Engineer: A glutamate on a target loop sits between the antibody's heavy and light chains. The target is methionine--tRNA ligase from the Microgenomates group, possibly just one domain.

Target: METINFEDFNKIDLRVGEILTAEKIPQTENLLRLVVDFGKLGKKKVITGIFRWYKPEELVGKQAIFVFNLAPKEIRGELSEAMILTAEQADGSYVIIVPQKKSPPGAKVF

Starting Fv: VH: QVQLVESGGGLVKPGGSLRLSCAASGFTFSHYDMTWIRQAPGQGLEWVSYIKAVNNGTYYADSVKGRFTISRDNAKNSLFLQMNSLRVEDTAVYYCARRDIDRGPDVWGQGTTVTVSS VL: DIQMTQSPSSLSASVGDRVTITCRASQSIEKSLNWYQQKPGKAPKLLIYAASLLFSGVPSRFSGSGSGTDFTLTISSLQPEDFATYYCQQKYNQPALTFGQGTRLEIK

Folding the sequences together gives this model.
Amino acid sequence: METINFEDFNKIDLRVGEILTAEKIPQTENLLRLVVDFGKLGKKKVITGIFRWYKPEELVGKQAIFVFNLAPKEIRGELSEAMILTAEQADGSYVIIVPQKKSPPGAKVF
Amino acid sequence: QVQLVESGGGLVKPGGSLRLSCAASGFTFSHYDMTWIRQAPGQGLEWVSYIKAVNNGTYYADSVKGRFTISRDNAKNSLFLQMNSLRVEDTAVYYCARRDIDRGPDVWGQGTTVTVSS
Amino acid sequence: DIQMTQSPSSLSASVGDRVTITCRASQSIEKSLNWYQQKPGKAPKLLIYAASLLFSGVPSRFSGSGSGTDFTLTISSLQPEDFATYYCQQKYNQPALTFGQGTRLEIK
């Protein structure tokens, strides 16, 4: 595994985002469409494959950590503009990463 | 058109090594997880190895752990499988496949044949 | 490991027949099951994902059903090009993928 220097880490813009809406994408197994509030930085659409472990209703209003400056990626005909951080569990499931205390949407994570 | 082309197969003695390559085209390679799957003669499909797009996480079937190494070069749109300490039971056609985030392995190459024989 | 068991191992049928192939998982995989078709000398092709969703370009005579441990692939009216080997595959327990042993569908 290659080590990185601090300059490489600084290329990644990590932010707290607040999930405003969440919807299961039709004709997919696990894809959710999120609209995420980053405060003064605006809103971004995020496509993520966590429906198996997170129902839309439990995500709305929840805060999580996102890679904010990810180049947009087309997934199933929709543009995903950021990425939600997850931790892979031993059983192959994923858990989202959340701030322990409520934070302003758009807060810098470092 | 999405395309995957494997190469590097051949005949090798037990204990030997081979390096397989998979050239990708027609899609943004760096956005997809990739996998190797093999099929022994007259047998079914067996997953071999998996590499993530995002964090270069690598995973191996128990039958190949410690002997095989998966890697990728996103600048060259290429996937690799380094196979060391080969055994007769590693004889198979080796396929590379891309893993769609929702569909799993959705596009496969044509395969390359590895024969391990005395 | 999640083991996948297909039934039958082989099957003879005529053009126009309705064909059913089953797949059982050793534990619940919800709907995380794919079906593949493989013709001799060729790579497998994805037919069905998420137990019942048709992959692009796959004829509507193919359908899949099931959830949990028991899954079915159905061909409603068999065509000459459908004679092949069919595999189920789970993708529930990432990163590992497990395939069934295959079902060979032959012309009667």

Analyst: That is E29, which pairs with L:K91. Binder residues carry H: or L:, target residues have no prefix, and numbering is sequential along each chain. All structures and binding changes here are computed, not measured.

Engineer: True or false: L:L53Q+L:Y92D binds less tightly than the start.

Analyst: True, far less, as predicted. L:L53 originally rests against Q27 and T28, and L:Y92 against R52. Losing that packing may be costly, but the mutant cannot be placed reliably, so its contacts are unknown.

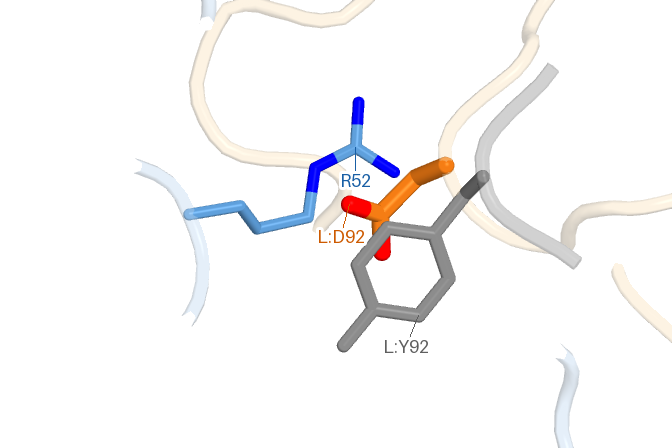
L:Y92D beside R52, with the old side chain gray, the new one orange and the target blue. Only one of the repeated predictions is pictured each time, with dashes for its possible hydrogen bonds; the discussion ignores those that don't recur across predictions.

Engineer: Is H:K52H+L:Y49D a gain or a loss?

Analyst: A large predicted loss. In the start, H:K52 bonds to E88 and Y94, and L:Y49 to R76 and the Q27 backbone. The mutant's placement is uncertain, though removing a positive charge and adding a negative one plausibly suits this acidic site poorly.

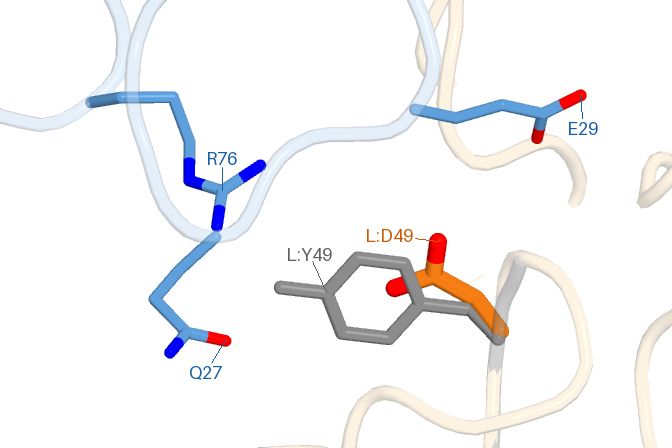
L:Y49D laid onto the earlier pose, near Q27, E29 and R76.

Engineer: Pick the word for L:K31N+L:K91S+L:Q94S: stronger or weaker?

Analyst: Weaker, by prediction. The serines seem too short to keep the salt bridge from L:K91 to E29 and the hydrogen bond from L:Q94 to Y94. H:D102 also loses hold of T28 and E29, while position L:31 stays marginal.

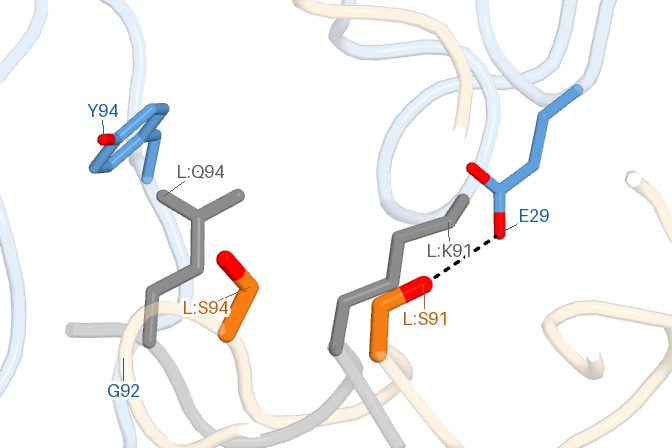
L:K91S+L:Q94S with E29, G92 and Y94.

Engineer: Does L:Q94R+L:P95L leave binding better or worse?

Analyst: Better in the model, so it becomes the incumbent, the design carried forward. L:R94 keeps the hydrogen bond to Y94, lies against that residue, and adds a salt bridge to E88 and a bond to the G92 backbone. L:L95 meets G92, where proline had no lasting contact. Either mutation could outweigh the bond lost between L:S32 and R52.

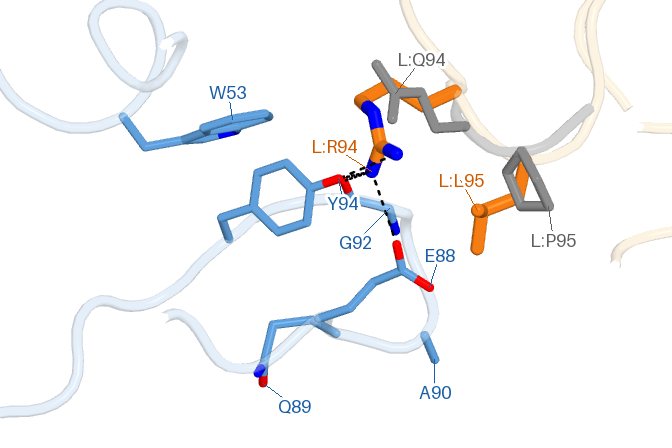
L:Q94R+L:P95L with W53, E88, G92 and Y94.

Engineer: True or false: H:I101F+L:Y49R binds less tightly than the incumbent.

Analyst: True, by a wide predicted margin. H:F101 keeps L31 and reaches G49, while L:R49 keeps the Q27 bond and pairs with E29. However, L:S32 loses E29, L:L53 leaves Q27 and T28, and H:D102 nears E29's like charge. The new contacts apparently disturb the fit around this loop.

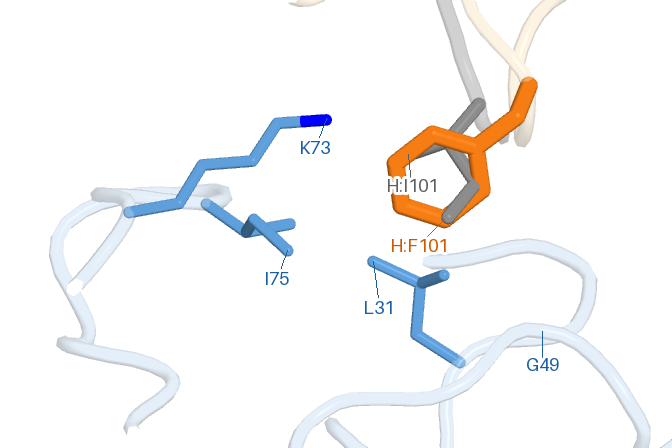
H:I101F among L31, G49, K73 and I75.

Engineer: Would you call H:H31W+H:N55R a gain or a loss?

Analyst: A predicted gain, and the new incumbent. Histidine at H:31 contacts K73, whereas the broader tryptophan covers both K73 and E74. L:R94 also settles against W53. Position H:55 has no stable partner before or after, so tryptophan is the likelier contributor, though it is not tested alone.

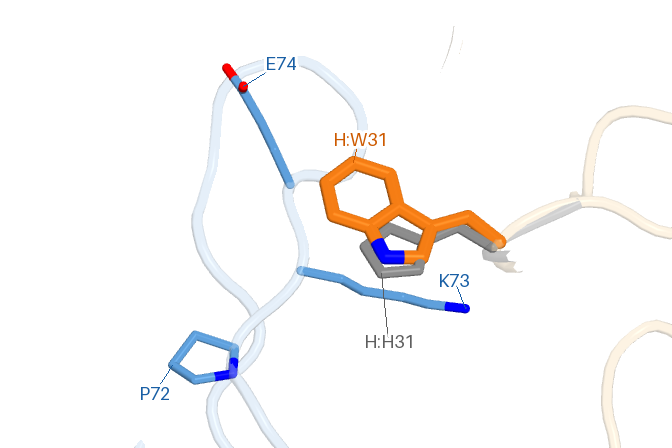
H:H31W beside P72, K73 and E74.

Engineer: Stronger or weaker with H:A53S+L:Y92F?

Analyst: Neither; predicted binding is about equal, and the incumbent stays. Position H:53 remains unengaged. L:F92 keeps tyrosine's packing and backbone hydrogen bond with R52, suggesting the hydroxyl is dispensable.

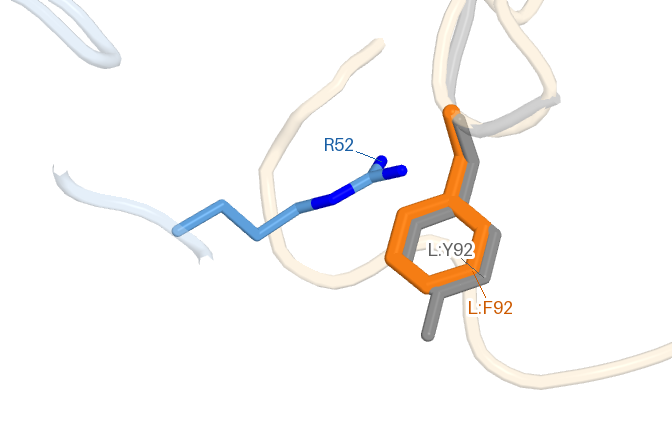
L:Y92F beside R52.

Engineer: Is binding better or worse with H:G57P+H:R103W+L:Y92F?

Analyst: Better, as modelled, and all three carry forward. H:W103 lies against R76 without arginine's like charge, which may relieve repulsion. H:P57 has no lasting contact but could stiffen its loop, and L:F92 holds R52 as before. H:V54 gains M83, although salt bridges from H:K52 to E88 and H:D102 to R76 disappear, as does L:R94's contact with W53. No single mutation can take the credit.

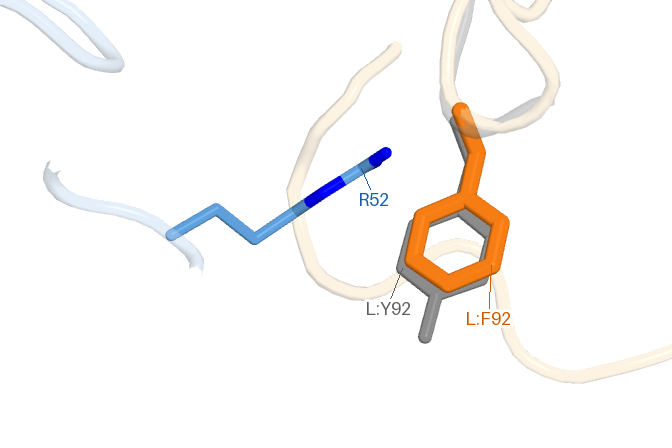
L:Y92F against R52.

Engineer: True or false: L:S32D+L:Y49T+L:A50S loosens binding.

Analyst: True, and the predicted drop is large. L:D32 trades a hydrogen bond to E29 for a salt bridge to R52, L:T49 loses Q27, and L:S50 still touches E29. The bridges from L:K91 to E29 and L:R94 to E88 also vanish. Another acid so near E29 may be disruptive.

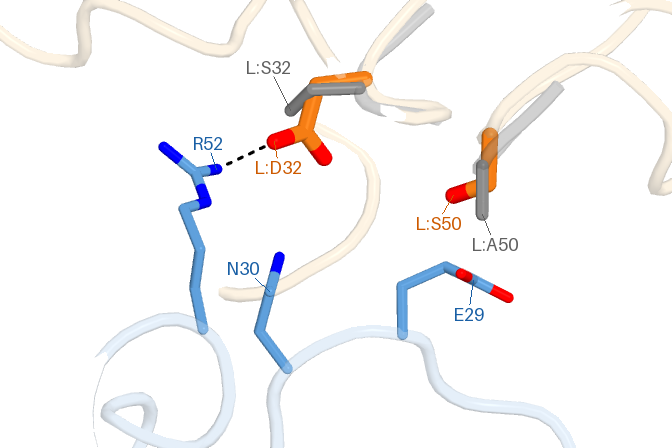
L:S32D+L:A50S with E29, N30 and R52.

Engineer: Gain or loss for H:K52E+L:Y49T?

Analyst: A heavy loss in the prediction. H:K52's bond to Y94 gives way to a glutamate close to E88, probably a repulsive pairing. Threonine at L:49 again lacks tyrosine's hold on Q27.

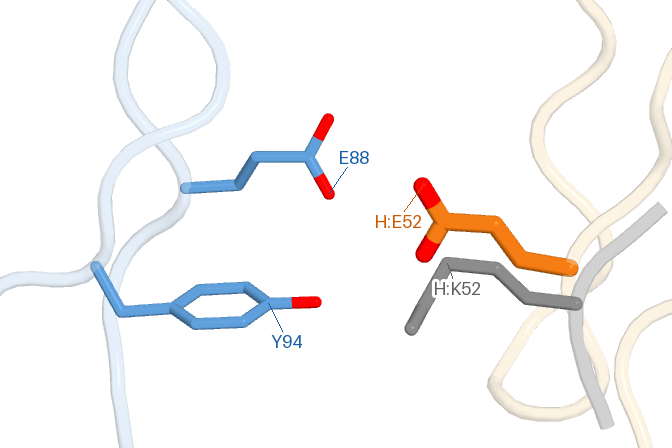
H:K52E near E88 and Y94.

Engineer: Which fits H:D102Q+L:R94I+L:L95I, stronger or weaker?

Analyst: Much weaker, as computed, with no dependable placement. In the incumbent, H:D102 nestles against T28, E29 and L31 and bonds to the backbone of E29 and N30. Glutamine may be too long there, and isoleucine cannot reproduce L:R94's polar side-chain bonds. The effect of changing L:L95, beside G92, is unresolved.

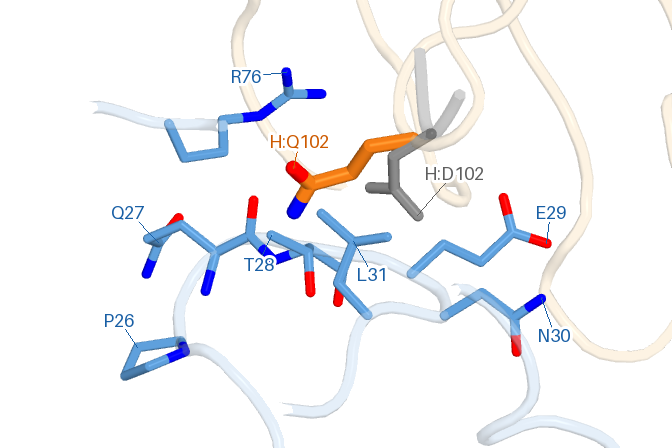
H:D102Q laid onto the earlier pose, with T28, E29, N30 and L31.

Engineer: Does H:V54K+L:F92W bind better or worse?

Analyst: Worse, by prediction. Lysine gives up H:V54's hydrophobic contact with M83, while L:W92 holds R52 as phenylalanine does. H:W31 loses E74 and L:E30 loses R52. New salt bridges from H:K52 to E88 and H:R55 to E2 seemingly cannot make up for the lost packing.

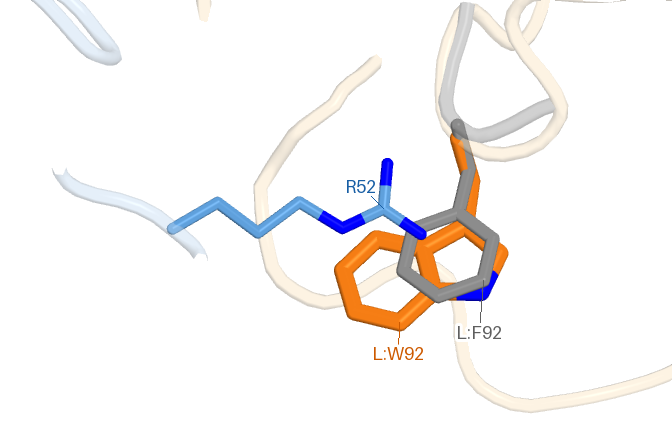
L:F92W beside R52.

Engineer: True or false: H:K52S+H:D102F binds less tightly.

Analyst: True, far less in the model, and no trustworthy arrangement emerges. Serine probably cannot reach Y94 as H:K52 does, and phenylalanine puts bulk where H:D102 hydrogen-bonds to the loop backbone.

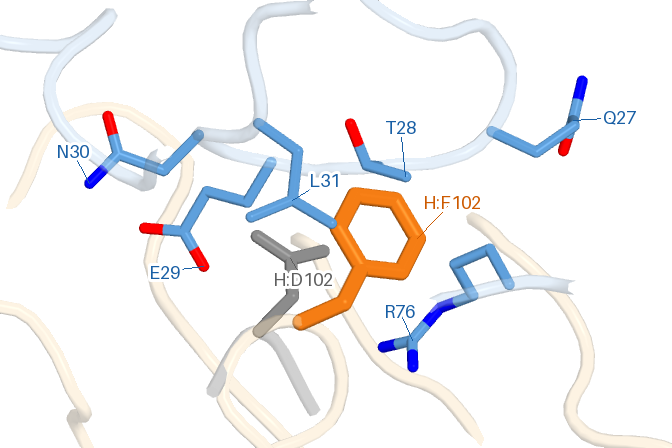
H:D102F laid onto the earlier pose, with T28, E29, N30 and L31.

Engineer: Is H:W103Q+L:R94P a gain or a loss?

Analyst: A predicted loss. Glutamine only grazes R76, where tryptophan lies against it. Proline touches G92 but forfeits L:R94's bonds to E88, G92 and Y94. R76 swaps H:D100 for H:D102 and L:Y49, apparently without enough benefit.

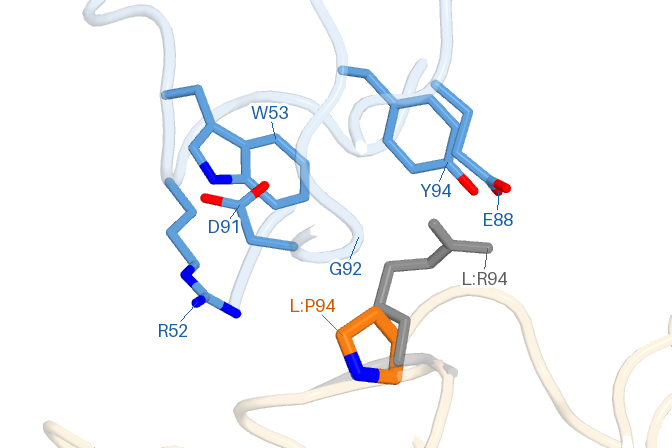
L:R94P with E88, G92 and Y94.

Engineer: Stronger or weaker for H:V54P+H:Y59E?

Analyst: Far weaker, the prediction says. H:V54's contact with M83 and H:Y59's hydrogen bond to E88 both go, and neither replacement finds a steady partner. Glutamate may also be repelled by E88.

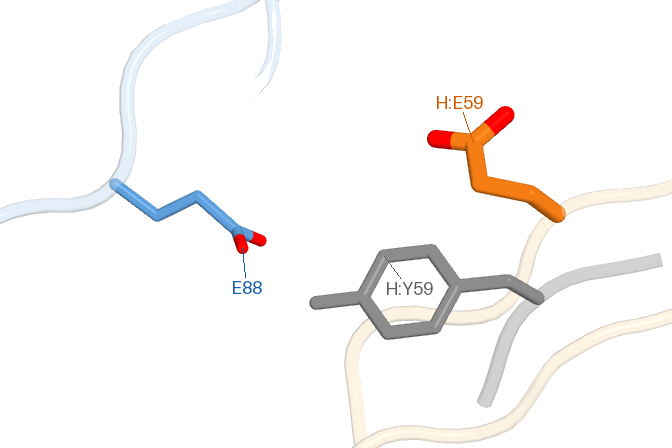
H:Y59E near E88.

Engineer: Does L:S32A+L:R94K leave binding better or worse?

Analyst: Worse, as modelled. Alanine lacks the hydroxyl that bonds to E29. Lysine keeps the charge but merely brushes N30, G49, R52 and W53, abandoning E88, G92 and Y94. Arginine's flat, branched hydrogen-bonding tip may matter beyond its charge.

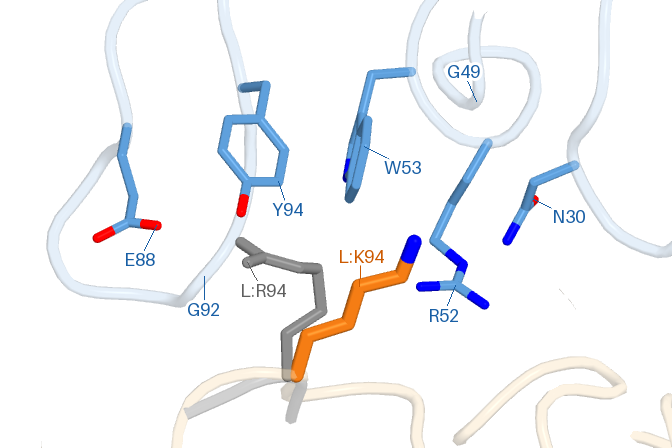
L:R94K among N30, G49, R52, W53, E88, G92 and Y94.

Engineer: True or false: H:W31Y+L:L53I+L:R94H binds less tightly.

Analyst: True, according to the prediction. H:Y31 keeps K73 but loses E74, and L:I53 keeps Q27 but loses T28. L:H94 preserves the bonds to G92 and Y94 and touches W53, yet lacks the E88 salt bridge. These losses plausibly add up, even as H:I101 gains I75.

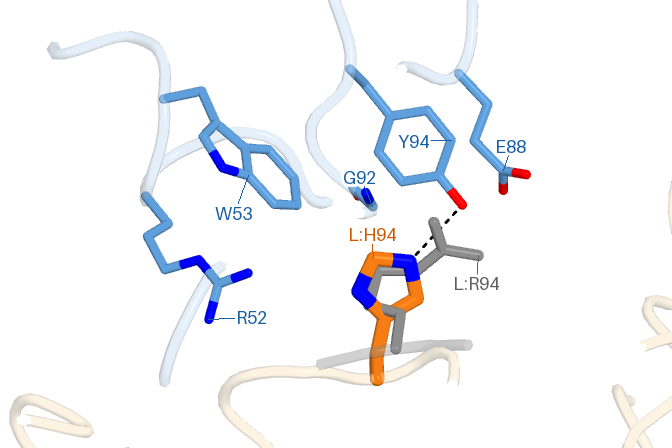
L:R94H with W53, E88, G92 and Y94.

Engineer: Which design is best overall?

Analyst: The one carrying H:H31W+H:N55R+H:G57P+H:R103W+L:Y92F+L:Q94R+L:P95L. It is predicted to bind far better than the start, with a confidently modelled interface.

Final Fv: VH: QVQLVESGGGLVKPGGSLRLSCAASGFTFSWYDMTWIRQAPGQGLEWVSYIKAVRNPTYYADSVKGRFTISRDNAKNSLFLQMNSLRVEDTAVYYCARRDIDWGPDVWGQGTTVTVSS VL: DIQMTQSPSSLSASVGDRVTITCRASQSIEKSLNWYQQKPGKAPKLLIYAASLLFSGVPSRFSGSGSGTDFTLTISSLQPEDFATYYCQQKFNRLALTFGQGTRLEIK

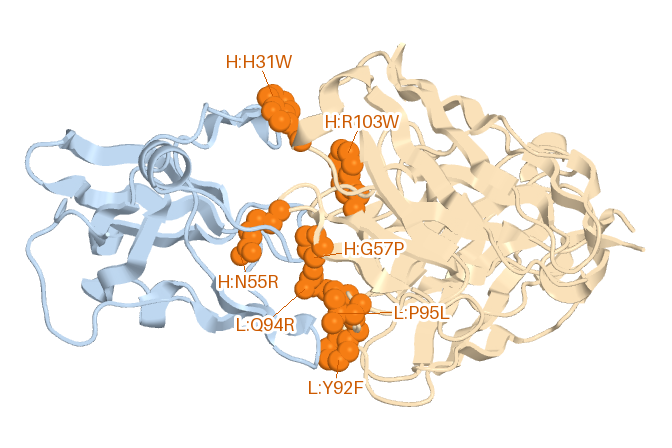
The final complex, with the target pale blue, the binder pale orange and side chains that differ from the start as orange spheres.

Engineer: What does this target want from a binder?

Analyst: Mutations come in groups here, so each preference is an inference. Around the E29 loop, the predictions favor aspartate at H:102 for backbone bonds, lysine at L:91 and serine at L:32 for E29 itself, and tyrosine at L:49 with leucine at L:53 along Q27 and T28. Around E88 and Y94, they favor arginine at L:94, hydrophobic L:L95 beside it, and the hydrogen bond donors H:K52 and H:Y59.

Against the target's long basic side chains, they favor aromatic rings: tryptophan at H:31 for K73, tryptophan at H:103 for R76, and phenylalanine or tyrosine at L:92 for R52. Valine at H:54 suits M83.

They disfavor new acids near E29 or E88, replacing L:Y49 or H:D102, and shortening L:R94. A new salt bridge is no assurance of better predicted binding when it costs existing packing and hydrogen bonds.